# A nanobody against a DUF3606 protein, one mutation at a time

The surface this nanobody covers is part helix and part loop. The helices offer a tyrosine, a few small hydrophobic side chains and a scattering of charges, while the loop beside them is rich in proline and isoleucine. Both belong to the DUF3606 domain-containing protein of *Sphingobium herbicidovorans*.

Target sequence: MASLNFRPTDENRAPPIPRDIKHVSLTSDLEVQYWSQRLQTSRRQLEEAVDRVGHNVKAVADYLDRNR

Starting nanobody (VHH): QVQLVESGGGLVQAGDSLTLSCAASGRTDTTQYMGWFRQHPGKEREFVASIDVVLDKLYYADSVKGRFTISRDDVKNMVYLQMNSLKPEDTAVYYCAALVGLRSPLPVEGYNYWGQGTQVTVSS

Backbone model:
């Protein structure tokens, strides 16, 4: 069993789902908001992750898990 | 916008194995999680297993961990639940579910698309 640390969000307040959910793009504030919530991290940590391991969502998530 | 159809349910003996299938169609490209829930007679639906289809991470309820395996075939848009070492207490209607959006994937309220259910009956 695994517990997900994902806060419930109201659908009306959630950022839109990106068209490409396999790659982490941070070019707009909405994209940063989406990925910060989806991966439960900060903008700073997302930018660090993308800089270090690229945009692949699995690679980013693995990086974030290693650096908690 | 997602349609889900379960199959593979039936009557089996305790100790048997059974594999459930869930065929997904429609707008499946934005689905975040797919999972299985079950409903025992007179009770509410409970979480069984799920897969984060973006990160390929798997989650299981304690009561099924080690006995059930969730898997996915991306090409066919299928999700499977392989159930081994079945017990009478596994008797339930099993539902396939999909989550689209930023929602919590463990509680039933997080899933917004559901199949019709398939009955699994395990006799002693």
């Amino acid at each position: 069993m695994a517990s997900l640390n994902f806060r419930p969000t109201d659908e009306n307040r959630a950022p839109p789902i990106p068209r490409d959910i396999k790659h982490v793009s941070l070019t707009s504030d909405l994209e940063v908001q989406y990925w910060s919530q989806r991966l439960q991290t900060s903008r700073r940590q997302l930018e660090e992750a993308v800089d270090r391991v690229g945009h692949n969502v699995k690679a980013v998530a693995d990086y974030l898990d290693r650096n908690r | 916008q997602v349609q889900l159809v379960e199959s593979g349910g039936g009557l089996v003996q305790a100790g048997d194995s059974l594999t459930l299938s869930c065929a997904a169609s429609g707008r499946t490209d934005t689905t975040q999680y797919m999972g299985w829930f079950r409903q025992h007679p007179g009770k509410e639906r409970e979480f069984v297993a799920s897969i984060d289809v973006v990160l390929d991470k798997l989650y299981y309820a304690d009561s099924v961990k080690g006995r059930f395996t969730i898997s996915r075939d991306d090409v066919k848009n299928m999700v499977y639940l392989q159930m081994n070492s079945l017990k009478p207490e596994d008797t339930a209607v099993y539902y396939c579910a999909a989550l689209v959006g930023l929602r919590s994937p463990l509680p039933v309220e997080g899933y917004n698309y559901w199949g019709q259910g398939t009955q699994v009956t395990v006799s002693s």

Residues are numbered sequentially along each chain, without an antibody numbering scheme. All structures here are models, and their effects on binding are computed, not measured.

At the start, the nanobody's CDR1 hydrogen-bonds to the target's Y34 and R38. CDR2 forms salt bridges with the target's R38, K58 and D65, and CDR3 reaches toward its N-terminal stretch. Each design makes one mutation in the best design so far.

## L102G

What happens when this CDR3 leucine loses its side chain? Computed binding goes down. The nanobody's L102 rests against the target's A14, P15, Y34, Q37 and R38, and its backbone hydrogen-bonds to T9. With glycine, the nanobody has no reliable placement, probably because nothing is left to cover that patch.

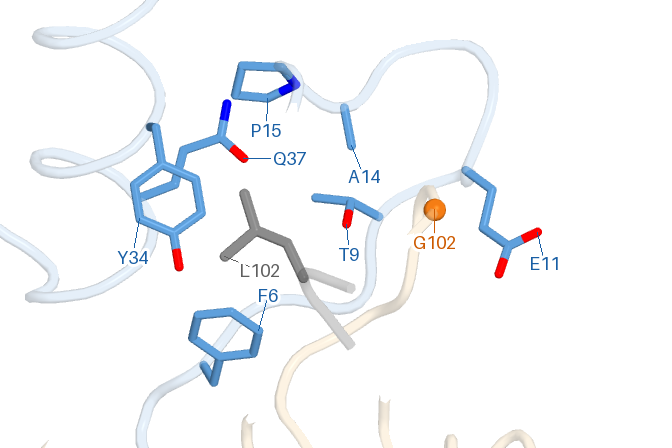
L102G laid onto the earlier pose near the target's P15, Y34 and Q37, with the old side chain gray, the new residue orange and target residues blue. Here and below, any dashes link polar atoms that lie close in one sampled model; only those that persist from model to model count as bonds in the text.

## P105V

How does valine compare with proline further along CDR3? The swap is predicted to be harmful. The nanobody's P105 has no consistent contact with the target, yet the valine version has no dependable pose. Contacts don't explain this, though proline's ring restricts the backbone and may help shape the loop.

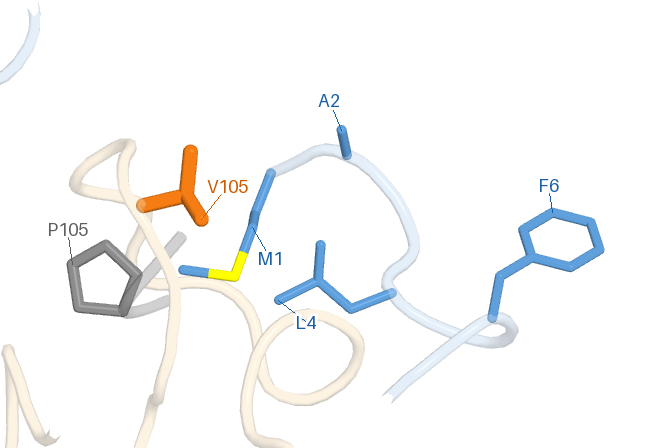
P105V with the target's M1, A2, L4 and F6.

## P107R

And if another CDR3 proline becomes arginine? Computed binding goes up. Neither residue holds a steady contact with the target. Elsewhere, the nanobody's Q32 loses its hydrogen bond to the target's R38, Y33 stops leaning on R38, and L102 leaves A14. These changes don't account for the gain, which may be indirect. P107R is carried forward.

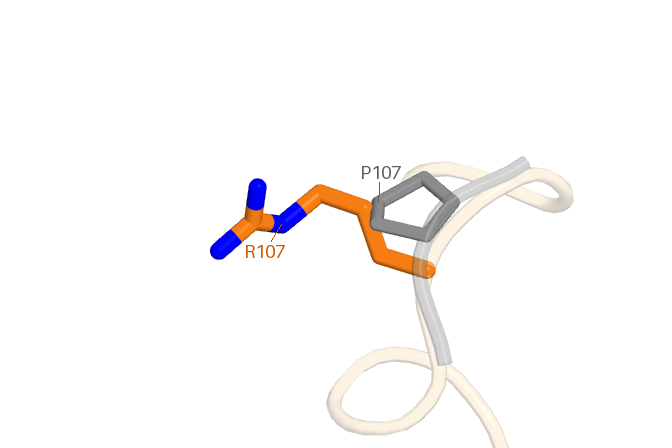
P107R, with no target residue near enough to draw.

## Q32Y

What does an aromatic ring do at this CDR1 position? It is predicted to be harmful. The nanobody's Q32 hydrogen-bonds to the target's Y34, whereas the tyrosine version cannot be placed with confidence. Tyrosine can also form hydrogen bonds, but its large, rigid ring may not fit where the amide sits.

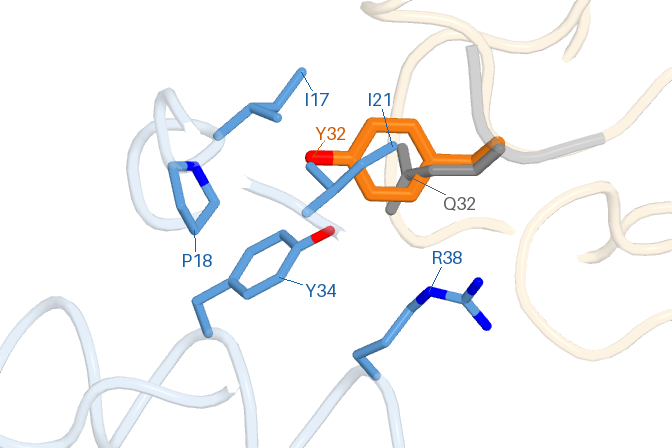
Q32Y laid onto the earlier pose, near the target's I21, Y34 and R38.

## L102G with R107 in place

How does glycine at 102 fare now that the nanobody carries R107? Computed binding goes down sharply. Here the leucine covers the target's P15, Y34, Q37 and R38, and removing it again leaves the pose uncertain. Seeing this in both backgrounds suggests that the patch needs a side chain against it.

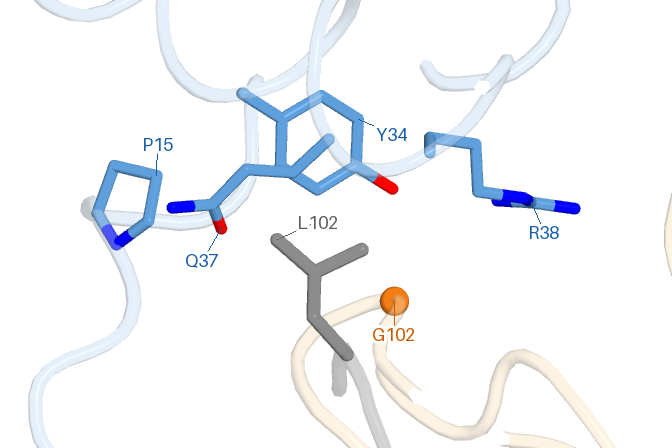
L102G with the target's P15, Y34, Q37 and R38.

## D52T

What if this CDR2 aspartate becomes a neutral threonine? The mutation is predicted to be very harmful. The nanobody's D52 forms a salt bridge with the target's R38, and with threonine no convincing pose emerges. A hydroxyl is probably a poor substitute for a carboxylate, which matches arginine in both charge and hydrogen-bonding geometry.

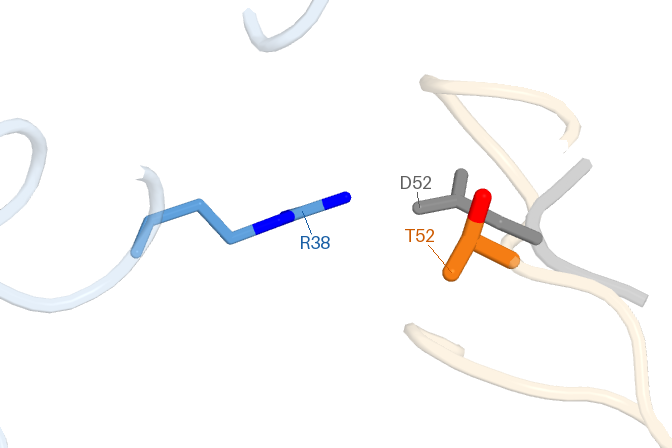
D52T beside the target's R38.

## D56Y

How does tyrosine do in place of another CDR2 aspartate? Computed binding goes down. The nanobody's D56 pairs with the positive charge of the target's K58, while the tyrosine version has no well-defined placement. The lost salt bridge is a likely cause, though the added bulk could contribute.

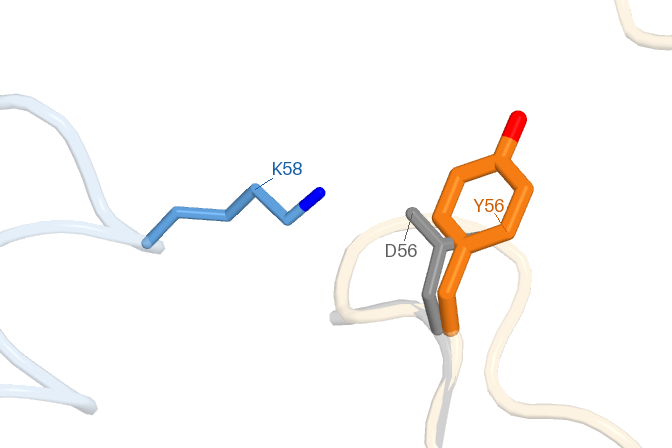
D56Y laid onto the earlier pose, beside the target's K58.

## Q32N

What comes of shortening the CDR1 glutamine by one carbon? Computed binding goes up by a wide margin. The nanobody's Q32 hydrogen-bonds only to the target's Y34 in this background. N32 keeps that bond, adds hydrogen bonding to R38 and nestles against the arginine too.

The amide is the same, so the difference probably lies in its positioning, and a shorter side chain also has less freedom to lose on binding. Together with Q32Y, this points to a site that suits a compact polar residue. Q32N joins P107R in the best design so far.

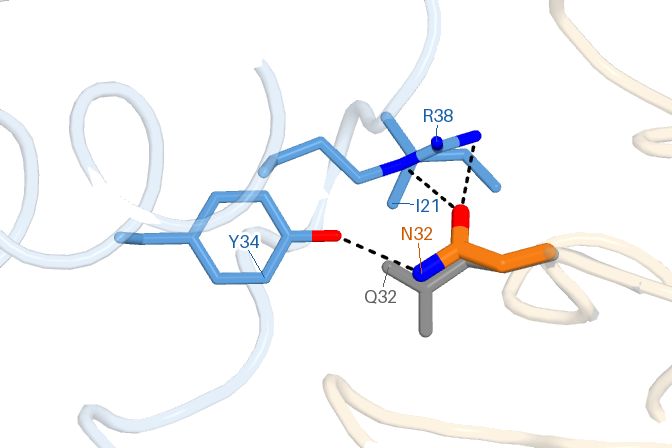
Q32N with the target's I21, Y34 and R38, the old binder laid onto the new pose.

## T30Y

What about tyrosine a little earlier in CDR1? It is predicted to be harmless, with no clear benefit. The nanobody's T30 lies against the target's I17, while Y30 lies against R19 instead. One contact seems to be traded for another of similar worth, and threonine stays.

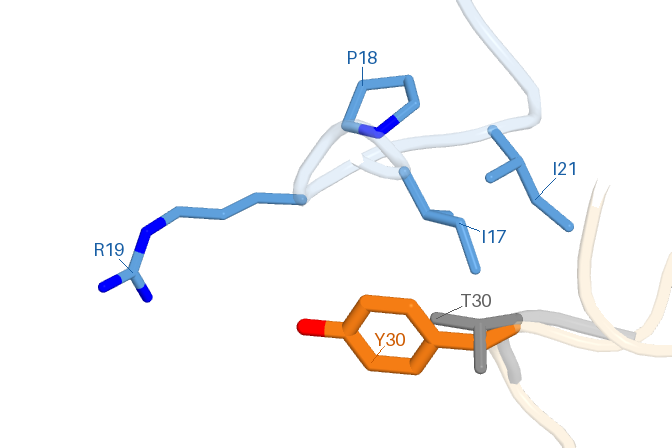
T30Y with the target's I17, P18, R19 and I21.

## L102P

How does proline compare with the CDR3 leucine? Computed binding is about the same. The nanobody's P102 meets the target's P15, Y34, Q37 and R38, just as leucine does, although the pose shifts and V54 loses touch with the target's I21. Unlike glycine, proline offers a nonpolar ring, which is apparently enough to cover this patch. Leucine is retained.

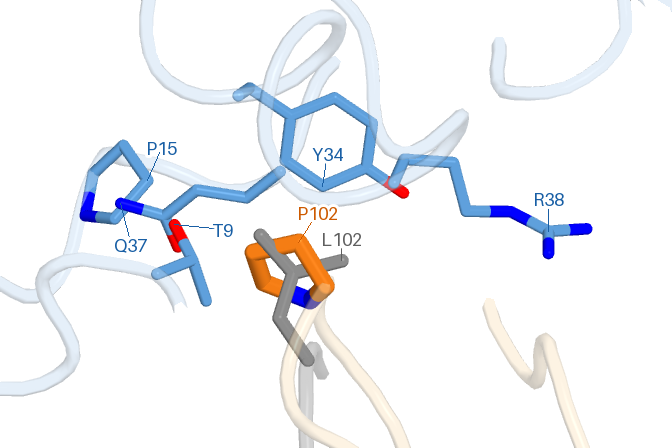
P102 replacing leucine in L102P, with the target's T9, P15, Y34, Q37 and R38.

## V100M

What does a longer hydrophobic side chain do at CDR3 position 100? Computed binding hardly moves. The nanobody's valine only grazes the target's I17, and methionine does no more, even with a shift in pose. The extra length seems to find nothing to fill, and the mutation is set aside.

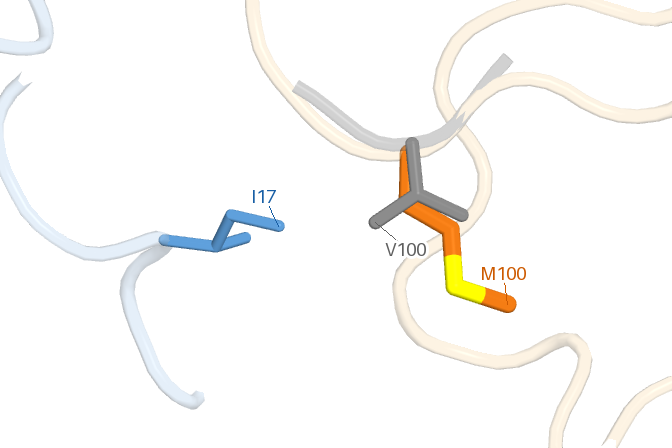
V100M near the target's I17.

## S104N

And asparagine for the serine in CDR3? This is predicted to be harmless. The nanobody's S104 just brushes the target's F6, whereas N104 sits against it, and the L102 backbone gains a hydrogen bond to the target's T9. These additions bring no clear predicted gain, perhaps because the target's N-terminal stretch is flexible. Serine stays.

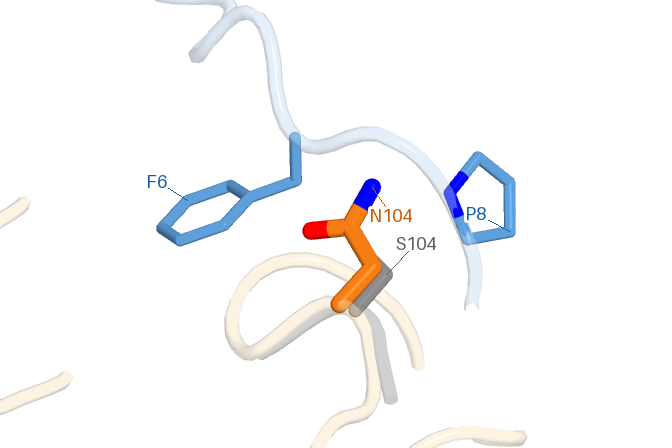
S104N with the target's F6 and P8.

## T30L

What happens with leucine at CDR1 position 30? The mutation is predicted to be helpful. The nanobody's threonine and leucine both contact the target's I17, but leucine brings a larger, entirely nonpolar surface that plausibly suits an isoleucine better. Size alone seems insufficient, since tyrosine moves over to R19 without a predicted gain. T30L is kept alongside Q32N and P107R.

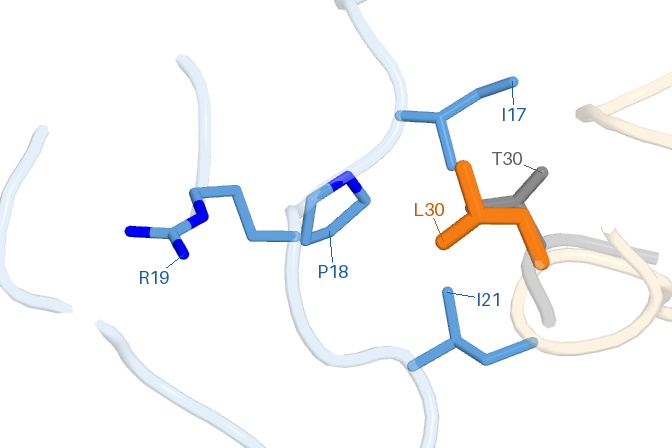
T30L with the target's I17, P18, R19 and I21.

## Y33E

How does a negative charge fare in place of this CDR1 tyrosine? Computed binding goes down steeply. The nanobody's Y33 hydrogen-bonds to the target's R38. Glutamate might look like a natural partner for arginine, but E33 makes no lasting contact with the target, and the nanobody's L106 also comes away from the target's L4. Glutamate may lack the reach, or be poorly placed with the nanobody's D52 already pairing with R38.

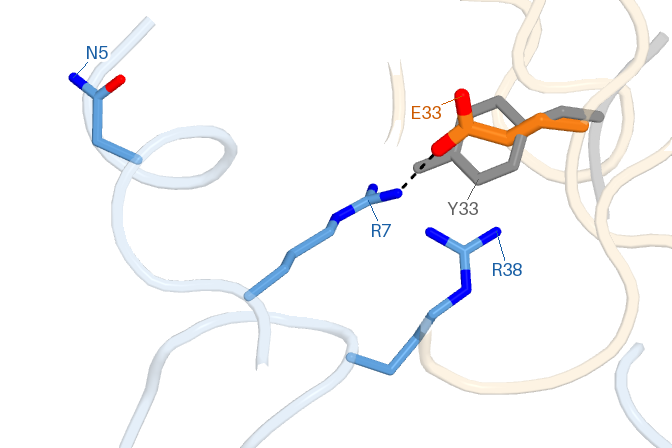
Y33E with the target's N5, R7 and R38.

## T31F

What if the CDR1 threonine at 31 becomes phenylalanine? The predicted harm is large. Either residue only skims the target's I21, but other contacts disappear: the nanobody's L30 leaves the target's I17, Y33 loses its hydrogen bond to R38, and V54 leaves I21. Making room for the ring probably displaces neighboring parts of the nanobody.

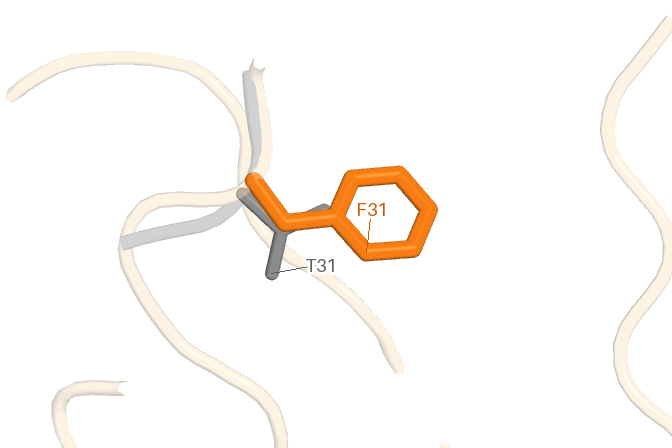
T31F, with no target residue within drawing range.

## R103G

What follows from swapping the CDR3 arginine for glycine? Computed binding goes up. The nanobody's R103 forms a salt bridge with the target's E11 in the starting design, but by now it merely brushes F6. Glycine has no steady contact of its own, while the nanobody's Y33 regains its packing against the target's R38. Dropping a long, underused side chain may let the loops settle more closely. R103G becomes part of the best design so far.

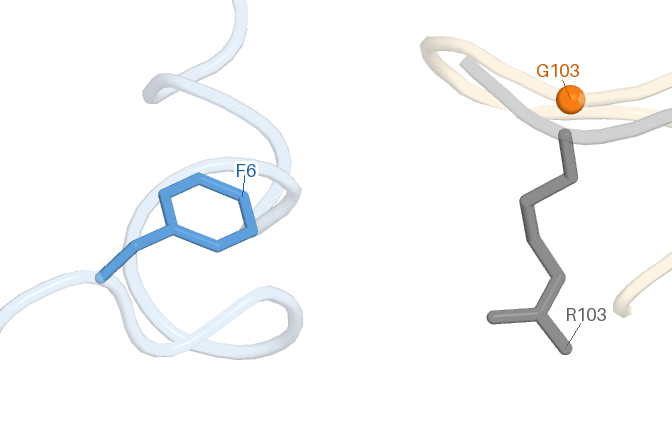
R103G near the target's F6.

## Y33K

And a positive charge at CDR1 position 33? It is predicted to be very harmful. The nanobody's Y33 both hydrogen-bonds to the target's R38 and lies against it, whereas K33 puts a like charge next to that arginine. The nanobody's N32 loses its hydrogen bonds to Y34 and R38, and L30 leaves I17. A new backbone hydrogen bond from L55 to the target's K58 does not compensate.

Repulsion probably plays a part, but glutamate also lowers computed binding here. The shared problem is more likely the loss of tyrosine's ring and well-placed hydroxyl.

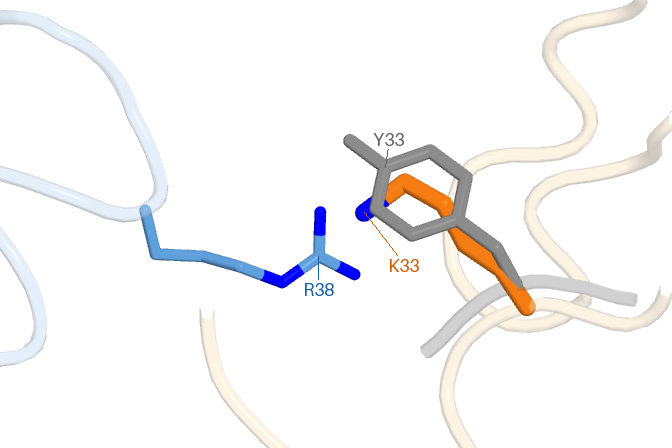
Y33K beside the target's R38.

## G101T

What happens when the CDR3 glycine at 101 gains a small, branched side chain? Computed binding goes down a long way. The nanobody's G101 lightly touches the target's I17, and threonine has no stable contact. Over in CDR2, V54 picks up the target's V57 while L55 loses K58. That exchange hardly explains so large a drop, but threonine may disfavor a backbone shape that glycine adopts easily.

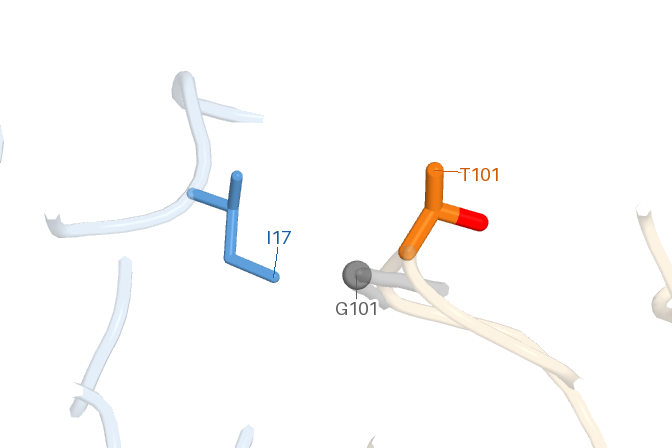
G101T near the target's I17.

## G101D

How does aspartate do at the same position? It, too, is predicted to be very harmful. The nanobody's D101 presses against the target's I17, which glycine only skims, but a carboxylate is a poor partner for a hydrocarbon side chain. Since neutral threonine fares badly as well, the simplest inference is that this loop needs glycine's small size or backbone freedom.

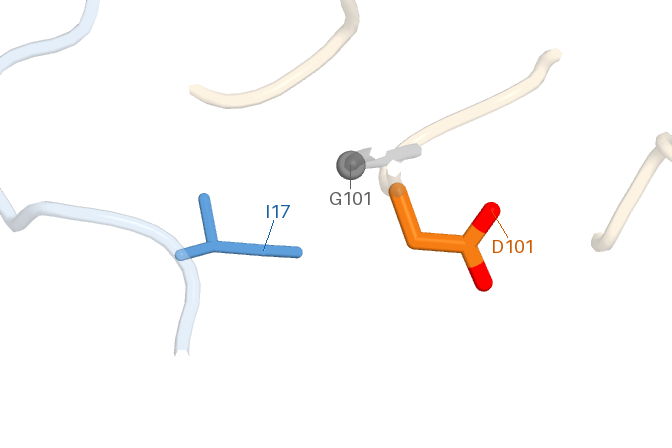
G101D beside the target's I17.

## What this target wants from a binder

The best design overall is T30L+Q32N+R103G+P107R. Its interface is modelled with confidence, and its computed binding is far above that of the starting nanobody.

Final sequence: QVQLVESGGGLVQAGDSLTLSCAASGRTDLTNYMGWFRQHPGKEREFVASIDVVLDKLYYADSVKGRFTISRDDVKNMVYLQMNSLKPEDTAVYYCAALVGLGSPLRVEGYNYWGQGTQVTVSS

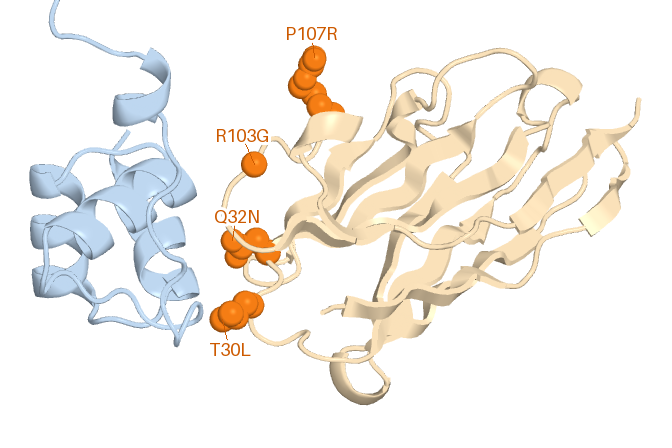
The final complex, with the target pale blue, the nanobody pale orange and the side chains that differ from the start as orange spheres.

The predictions favor a binder that surrounds the target's R38. On the nanobody, that means an aspartate at 52 for the salt bridge, a tyrosine at 33 to hydrogen-bond and pack, and a compact amide at 32 that also reaches the target's Y34. Position 102 needs a nonpolar side chain, leucine or proline, against the target's P15, Y34, Q37 and R38.

Around this center, the predictions favor leucine at 30 against the target's I17 and aspartate at 56 opposite K58. In the final model, the nanobody's V54 also covers the target's I21, L55 lies along V57, K58 and A61, and K57 pairs with D65, though none of these positions is tested by mutation.

Residues with little direct contact matter as well: the predictions favor glycine at 101 and 103, proline at 105 and arginine at 107, possibly through loop shape. They argue against aromatic bulk at 31 or 32, either charge at 33, loss of the acids at 52 and 56, and glycine at 102. Extra contact with the target's F6 and T9 offers no clear predicted benefit, so the fit around R38 is the better place to invest.